# A nanobody against pyridoxamine 5'-phosphate oxidase

The nanobody covers a largely helical patch of pyridoxamine 5'-phosphate oxidase from Barrientosiimonas, where alanines, prolines and leucines lie among charged side chains. All structures and outcomes here are computed, so every verdict on binding is a prediction rather than a measurement.

Target sequence: MTTPPSPKSPADETPPPVGRLVHEALSKSSVLWVGATPAEAVAAWFAYHDEQVLLVTGPGEQPLPFLGDEASIVLRGKDSRARLAVLPCAVRVLPVDDPAWPEAAAALAAERLNADVLPAELPRRWADTGVTVLALAPDLERADVTVADTTGGHAPPRGRSLT

Starting nanobody: QVQLQESGGGLVQAGGSLRLSCAVSGSIYRVFAMGWYRQAPGKQREFVASISSRGSTNYRDSVKGRFTISRDNAKNTVYLQMNSLKPEDTAVYYCNAAVLLSTSRGETEDYWGQGTQVTVSS

Modelled complex:
């Protein structure tokens, strides 16, 4: 006899895995905080593409602090300023001749607001001016995702029930 | 070969509404941004609105709150809902698509439609 399935929550829903919560948060955010540590994080605009956070810095672009091989991303609530997530990330610099660079630059150009040139001109300008493109891969196993309790109207994430 | 086709222009009274559409077709790898520009007779082309593939929008200040840009990524189509139209909005409206042409070459280009006339009468 197989074990019956575990009971579902009163709403009969299984909370999404942490990775889906992180993906949704990054897909819906326009700004994040990035730094070597969460305490040093600064606000930055970004593109979210292929489950990586893309950043561009350098001539004509936003300043960023130095990031080594690892960095932290902080996502915050718009109205509460509450921290929604802290994401440790592996950092990779994408040189202009990297096969991933063209799509990364296009994804960034699509999110760049108030540019003085047309969107397709940004990747060409970036290649010419020597900007730095960074790809940050969140370590989902070390992600610290803060969810409101039942008084906040959001159930905590939880794993699949095992039986 | 990349082609853009605008539609939805026309004549409307001040205070009225129009909805413009622009579809991108042809041999393209990926459209990564779309937008609308406009040009009145004797004036330079000016930015109106843009939208990224994930829905980030930007607007010319004079159209904020009246115009709404939206995008259907599956159809590579952008829309411009224009409400509360004013005579100053009279122009030819051009669709722009920013395209990544080939991953093997990593090239980008801006493509343009032939334009659609919007005329707002008082």
């Amino acid at each position: 006899m197989t074990t019956p399935p575990s009971p579902k929550s009163p709403a009969d829903e299984t909370p999404p895995p942490v990775g889906r919560l992180v993906h949704e948060a990054l897909s819906k955010s326009s700004v994040l905080w990035v730094g070597a540590t969460p305490a040093e994080a600064v606000a930055a605009w970004f593109a979210y593409h292929d489950e990586q956070v893309l950043l561009v810095t350098g001539p004509g672009e936003q300043p960023l602090p130095f990031l080594g091989d690892e960095a932290s991303i902080v996502l915050r609530g718009k109205d509460s300023r509450a921290r929604l997530a802290v994401l440790p990330c592996a950092v990779r610099v994408l040189p202009v001749d990297d096969p991933a660079w063209p799509e990364a630059a296009a994804a960034l150009a699509a999110e760049r607001l108030n540019a003085d040139v047309l969107p397709a001109e940004l990747p060409r300008r970036w290649a010419d001016t020597g900007v730095t493109v960074l790809a940050l891969a969140p370590d989902l196993e070390r992600a610290d995702v803060t969810v409101a309790d039942t008084t906040g109207g959001h159930a905590p994430p939880r794993g699949r029930s095992l039986t | 070969q990349v082609q853009l086709q605008e539609s939805g222009g026309g004549l409307v009274q001040a205070g009225g509404s129009l909805r413009l559409s622009c579809a991108v077709s042809g041999s393209i790898y990926r459209v990564f941004a779309m937008g609308w520009y406009r040009q009145a007779p004797g004036k330079q082309r000016e930015f109106v609105a843009s939208i990224s593939s994930r829905g980030s929008t930007n607007y010319r200040d004079s159209v904020k709150g009246r115009f709404t840009i939206s995008r259907d990524n599956a159809k590579n189509t952008v829309y411009l809902q224009m409400n509360s139209l004013k005579p100053e909005d009279t122009a030819v409206y051009y669709c722009n698509a920013a395209v990544l042409l080939s991953t093997s070459r990593g090239e980008t280009e801006d493509y343009w439609g032939q334009g659609t006339q919007v005329t707002v009468s008082s």

Numbering is sequential along each chain and follows no antibody scheme. Each mutant is built on the current lead, initially the starting nanobody. Changed residues are always the binder's, and their contact partners are the target's.

## CDR3 and CDR2 along the helices

The first mutant combines A98F and L100N in CDR3. Ala98 rests on target Pro119 and Ala120, and Leu100 on Pro102 and Glu103. The pair comes out behind in the prediction. Phe98 adds target Ala106 and Asn100 hydrogen-bonds to Glu103, but the nanobody shifts: its Phe32 leaves Pro119 and Ala120, and its Thr108 loses a hydrogen bond to Ala120. These losses may outweigh the gains.

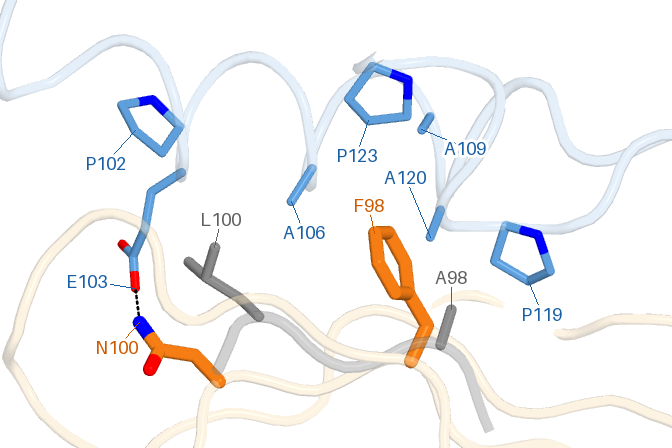
A98F and L100N near target Pro102, Glu103 and Pro119, with old side chains gray, new ones orange and target residues blue. In every panel, a dashed line is a polar contact in that particular model; only those that persist from model to model count as bonds in the text.

S52D changes a CDR2 serine that grazes target Ala110 and Glu111. With it, D110E lengthens a CDR3 aspartate that contacts Leu118 and hydrogen-bonds to the Ala120 backbone. In the prediction this mutant falls far behind, with no reliable placement on the target. Repulsion from Glu111 or a misplaced backbone bond could be responsible.

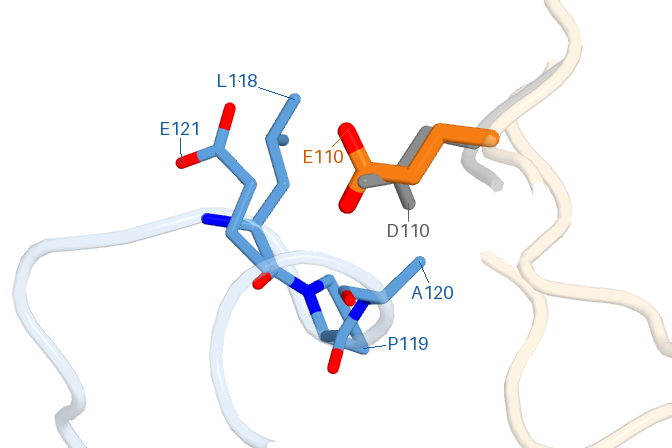
D110E overlaid on the earlier pose, beside target Leu118, Ala120 and Glu121.

F32E, S52R, N58D and A98P come together. Phe32 in CDR1 lies against target Ala106, Pro119 and Ala120, sharing the latter two with binder Ala98, while Ser52 skims Glu111 and Asn58 meets Leu113. The combination lands far behind in the prediction. Its binding position is uncertain, but new charges beside a nonpolar surface and a proline constraining CDR3 are plausible costs.

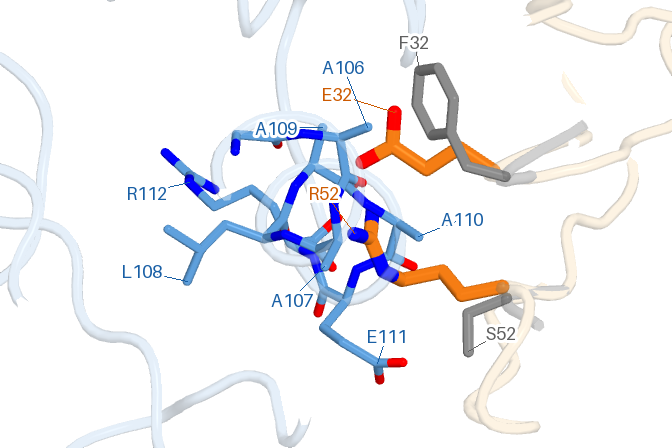
F32E and S52R overlaid on the earlier pose, along target Ala105 to Arg112.

R54M and T108S alter two polar contacts. Arg54 in CDR2 forms a salt bridge with target Glu111, while Thr108 sits against Ala120 and Pro123 and hydrogen-bonds to the Ala120 backbone. The prediction puts the mutant behind. Met54 finds no lasting partner, and Ser108 keeps only an existing bond from its backbone to Arg124. Losing either the charge or threonine's methyl group may matter.

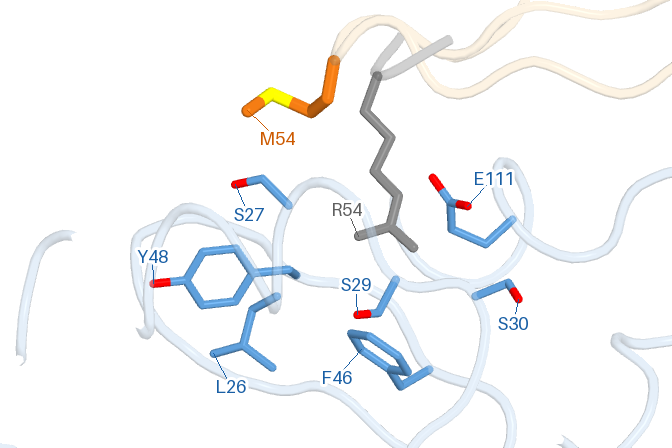
R54M among target Leu26, Phe46, Tyr48 and Glu111.

R54T replaces the same salt-bridging arginine, and A98Y the alanine on target Pro119 and Ala120. This pair comes out far behind in the prediction and has no dependable pose. Threonine cannot form the salt bridge, and the tyrosine hydroxyl may suit nonpolar surroundings poorly.

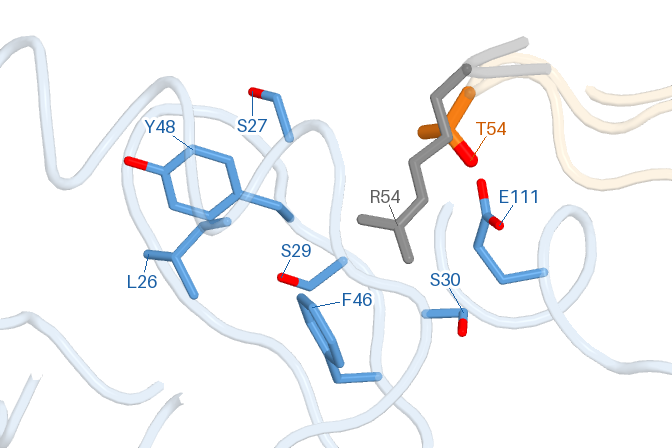
R54T overlaid on the earlier pose, near target Phe46, Tyr48 and Glu111.

In N58R with E109K, the original asparagine touches target Leu113 and the CDR3 glutamate only brushes Ala120 and Arg124. The result is about level in the prediction, so the starting design remains the current lead. Arg58 still meets Leu113 and Lys109 hardly reaches Ala120, suggesting that both charges can stay exposed to solvent.

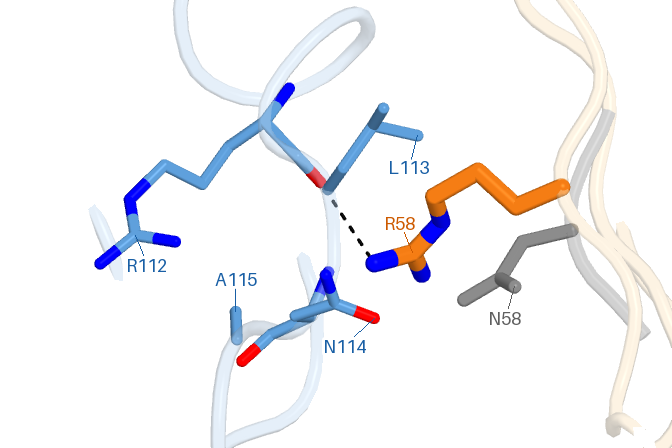
N58R beside target Arg112, Leu113 and Asn114.

## The loops around target Pro102 and Pro123

R30S shortens a CDR1 arginine in light contact with target Glu103, while T108I replaces the threonine bonded to the Ala120 backbone. The mutant trails far behind in the prediction, without a trustworthy pose. Isoleucine keeps threonine's branching but lacks its hydroxyl, a possible cost that cannot be separated from losing the arginine.

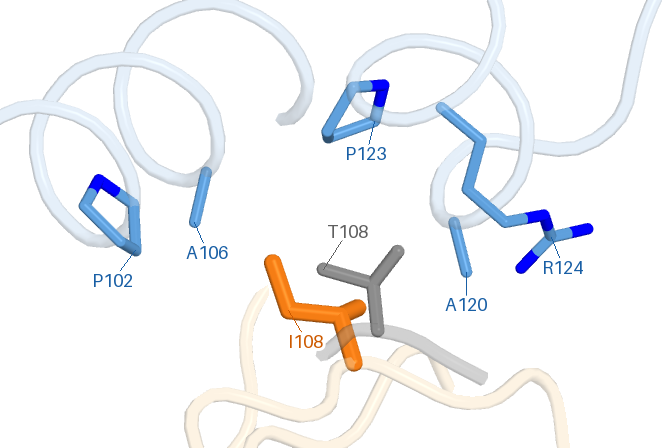
T108I overlaid on the earlier pose, near target Ala120, Pro123 and Arg124.

Next, L100G changes the leucine on target Pro102 and Glu103, and T103I a CDR3 threonine with no regular partner. Together they come out far behind in the prediction. No clear binding position emerges, perhaps because glycine removes packing and loosens the loop.

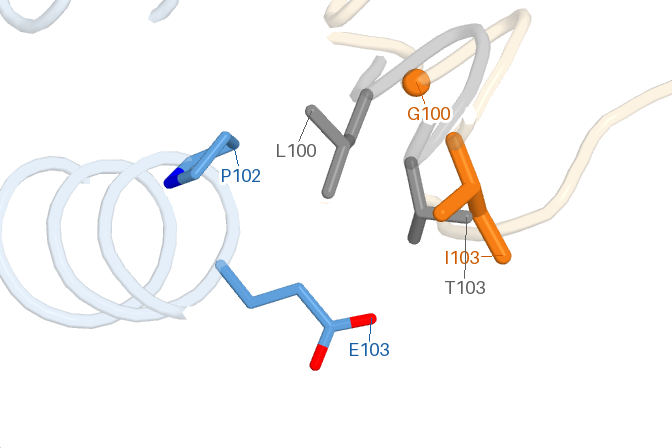
T103I and L100G overlaid on the earlier pose, beside target Pro102 and Glu103.

S53I, S56N, A98F and T108N span CDR2 and CDR3. Ser53 has no stable contact, Ser56 hydrogen-bonds to target Glu111, Ala98 touches Pro119 and Ala120, and Thr108 engages Ala120, Pro123 and Arg124. This mutant comes out ahead in the prediction, and all four changes enter the current lead.

Phe98 now spans target Ala106, Ala109, Pro119 and Ala120. Asn108 bonds to the Pro102 backbone, Asn56 retains the Glu111 bond, and Ile53 stays free. Binder Phe32 leaves Pro119 and Ala120 and, along with Arg30, reaches target His49. The new ring plausibly fills space over the small alanines, but A98F also appeared in a mutant that fell behind, so its companions evidently matter.

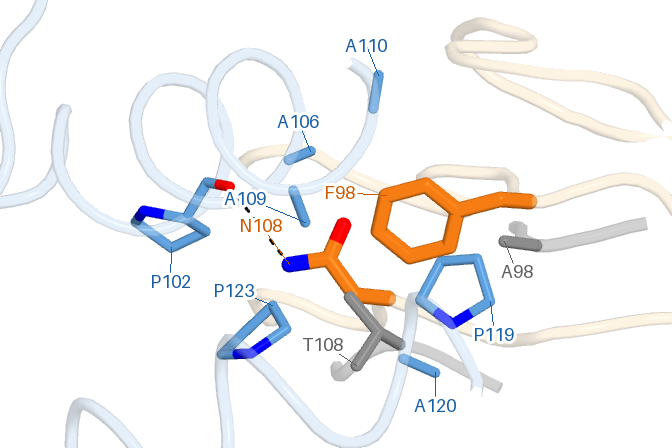
A98F and T108N among target Pro102, Ala106, Ala109, Pro119 and Pro123.

## CDR1 and the neighbouring loops

A33D, N56R, L100F and T103V involve all three loops. Ala33 contacts target Ala110 and Leu113, Asn56 bonds to Glu111, and Leu100 leans on Glu103, which binder Thr103 just grazes. The prediction leaves this set far behind and gives no firm pose. Burying Asp33 against nonpolar residues could be costly, as could crowding from Arg56 or Phe100.

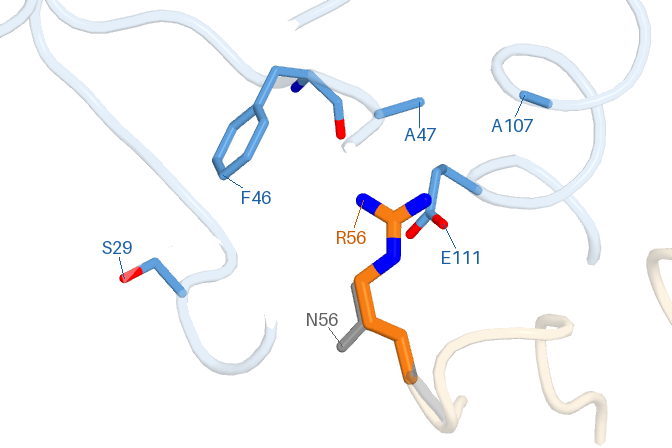
N56R overlaid on the earlier pose, near target Phe46, Ala47 and Glu111.

Another mutant carries R30D, F32L, N108T and E109M. Arg30 bonds to target His49 and pairs with Asp50 and Glu103, while Phe32 covers His49, Glu103, Ala106 and Ala107. Asn108 bonds to Pro102, and Glu109 pairs with Arg124. The mutant comes out far behind in the prediction. Asp30 disengages, Leu32 keeps only Ala106, Thr108 and Met109 make marginal contact, and binder Tyr29 loses Glu103. Lost salt bridges and reduced packing probably both contribute.

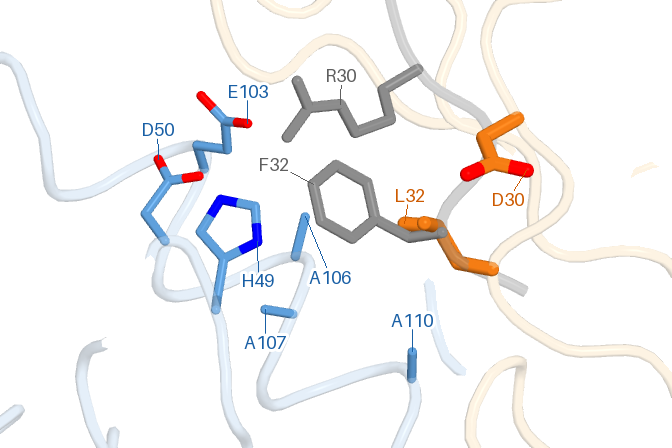
F32L and R30D facing target His49, Asp50, Glu103 and Ala106.

A33L enlarges the alanine on target Ala110 and Leu113, and R105T replaces a CDR3 arginine without a consistent contact. The pair moves ahead in the prediction, and both changes join the current lead. Leu33 bridges Ala110 and Pro119, while Thr105 remains unengaged. Target Leu118 gains binder Asp110 but loses framework Tyr37, and binder Asn108 gives up its Pro102 bond. Leucine's longer nonpolar reach is the likelier explanation, although it is not tested alone.

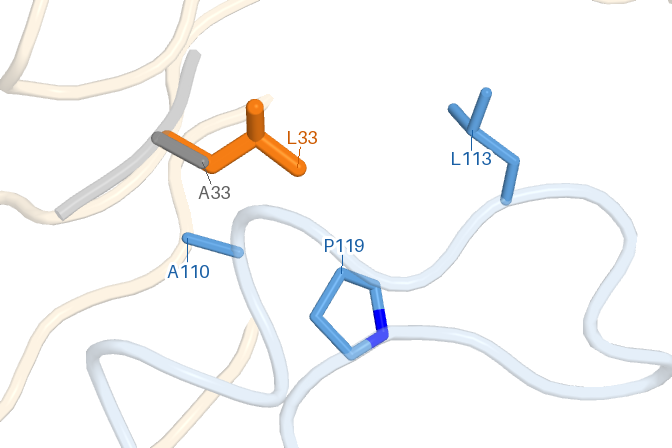
A33L beside target Ala110, Leu113 and Pro119.

## The face covering target Ala106 and Leu118 to Ala120

N56K, T103L, N108R and D110F replace four polar residues. Asn56 bonds to target Glu111, Thr103 skims Pro99, Pro102 and Glu103, and the Asn108 backbone bonds to Arg124. Asp110 contacts Leu118 and bonds to the Ala120 backbone. In the prediction the mutant drops far behind, and its placement is unresolved. The larger side chains may not fit, and phenylalanine cannot supply aspartate's hydrogen bond.

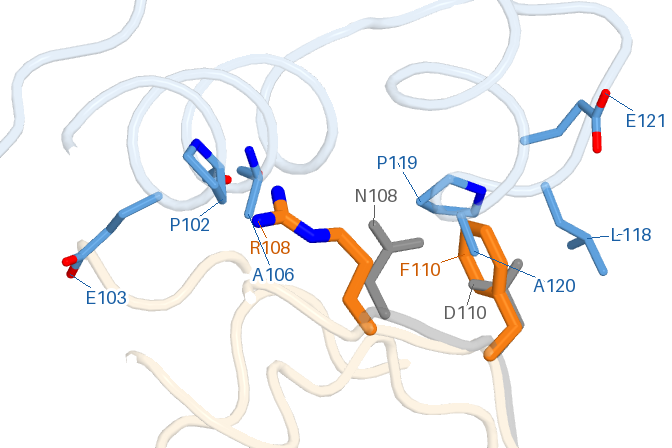
D110F and N108R overlaid on the earlier pose, near target Pro102, Leu118 and Ala120.

F98G removes the ring lying across target Ala106, Ala109, Pro119 and Ala120, while N108T restores threonine where the backbone bonds to Arg124. This comes out far behind in the prediction. Thr108 recovers its original contacts, but Gly98 holds none, the nanobody shifts, and its Tyr29 and Arg30 release Glu103. The ring may therefore help position CDR1 as well as provide packing.

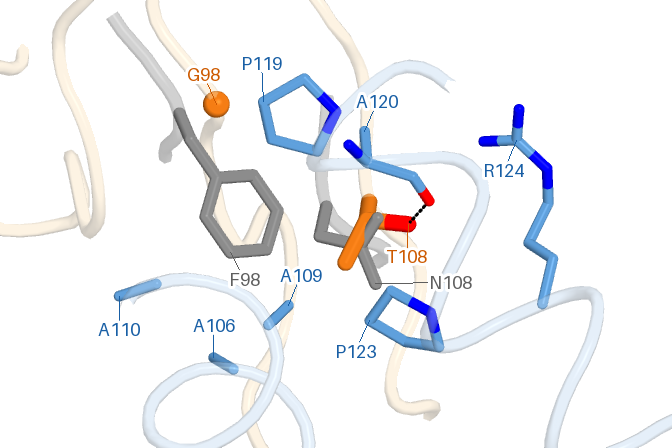
N108T and F98G among target Ala106, Ala109, Ala120 and Arg124.

Y29R, L100F, N108D and D110I are tried together. Tyr29 hydrogen-bonds to target Glu103, Leu100 touches Glu103 and Ala106, Asn108 bonds through its backbone to Arg124, and Asp110 bonds to Ala120. The prediction places them far behind. Arg29 gains a salt bridge to Glu103 and Phe100 meets Pro102 and Glu103, but Asp108 nearly detaches and Ile110 keeps only packing. The lost hydrogen bonds may cost more than the new charge pairing returns.

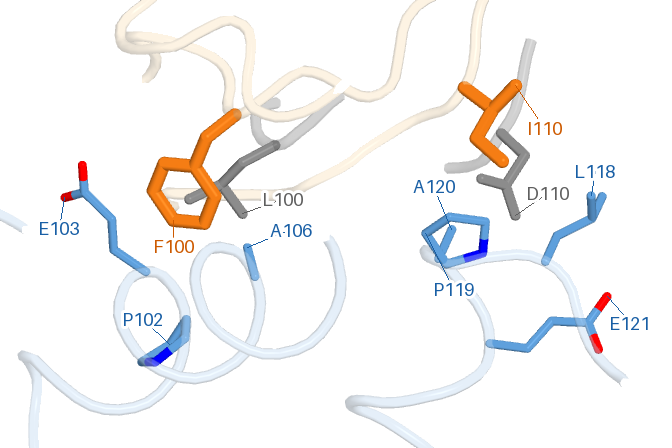
D110I and L100F near target Pro102, Glu103, Leu118 and Ala120.

L33G and F98L shrink two residues that share target Pro119, with Leu33 also on Ala110 and Phe98 on Ala106, Ala109 and Ala120. The mutant ends up far behind in the prediction. Gly33 scarcely reaches Ala110 and Leu98 misses Ala109, suggesting an underfilled nonpolar centre.

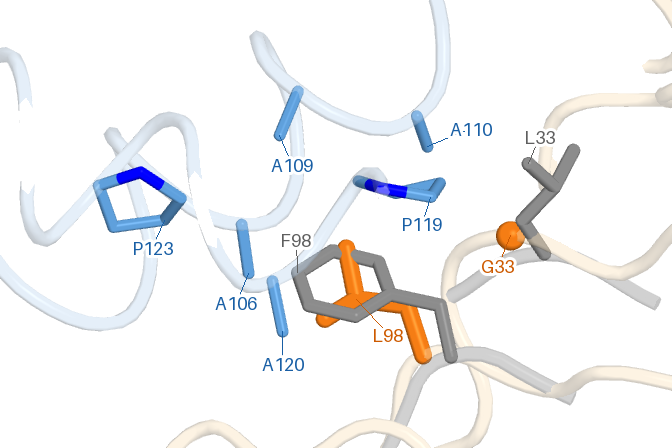
F98L and L33G facing target Ala106, Ala109, Ala110 and Pro119.

L33A with F98L alters the same contacts around target Pro119, this time leaving a methyl group at binder position 33. It comes out far behind in the prediction. Ala33 touches Ala110 but not Pro119, and Leu98 again misses Ala109. Nonpolar character apparently needs enough size behind it, though neither change is isolated.

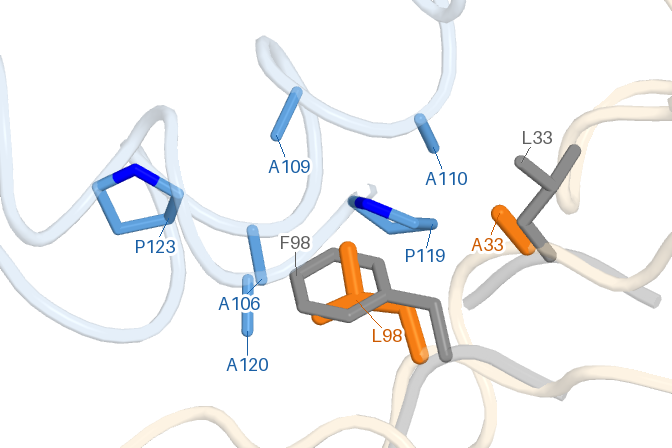
F98L and L33A facing target Ala109, Ala110, Pro119 and Ala120.

## The whole interface

The best design carries A33L, S53I, S56N, A98F, R105T and T108N, and comes out far ahead of the start in the prediction, with a confidently modelled interface.

Final nanobody: QVQLQESGGGLVQAGGSLRLSCAVSGSIYRVFLMGWYRQAPGKQREFVASISIRGNTNYRDSVKGRFTISRDNAKNTVYLQMNSLKPEDTAVYYCNAFVLLSTSTGENEDYWGQGTQVTVSS

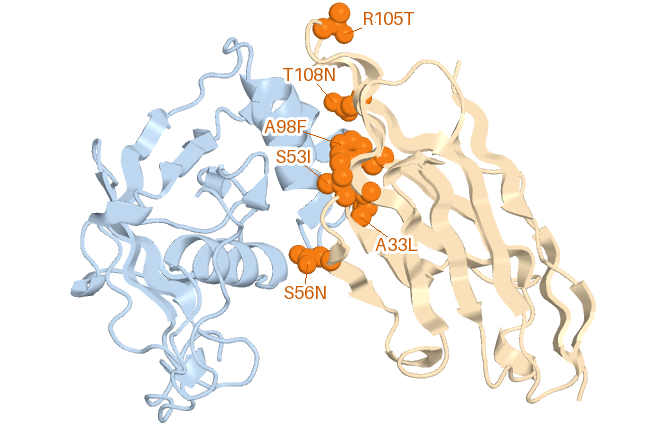
The final complex, with the target pale blue, the binder pale orange and side chains that differ from the start as orange spheres.

The predictions favor substantial nonpolar side chains over the target's alanines and Pro119. Binder Leu33 and Phe98 fill this centre, flanked by Phe32 and Leu100, while framework Trp112 covers target Leu118.

Around the centre, they favor matched polar partners. Binder Tyr29 and Arg30 engage target Glu103, and binder Ser52, Arg54 and Asn56 surround target Glu111, with Arg54 also bonding to the target backbone at Leu26, Ser29 and Phe46. In CDR3, a short acid at 110 bonds to the target Ala120 backbone, and a small, neutral polar residue appears to suit 108. Binder Ile53 and Thr105 make no lasting contact and may simply be passengers.

The predictions disfavor mutants that shrink or charge the nonpolar centre, remove the binder's arginines at 30 and 54, or put bulky nonpolar groups at its positions 108 and 110. Because every mutant combines changes, these preferences are firmer for the combinations than for any single residue.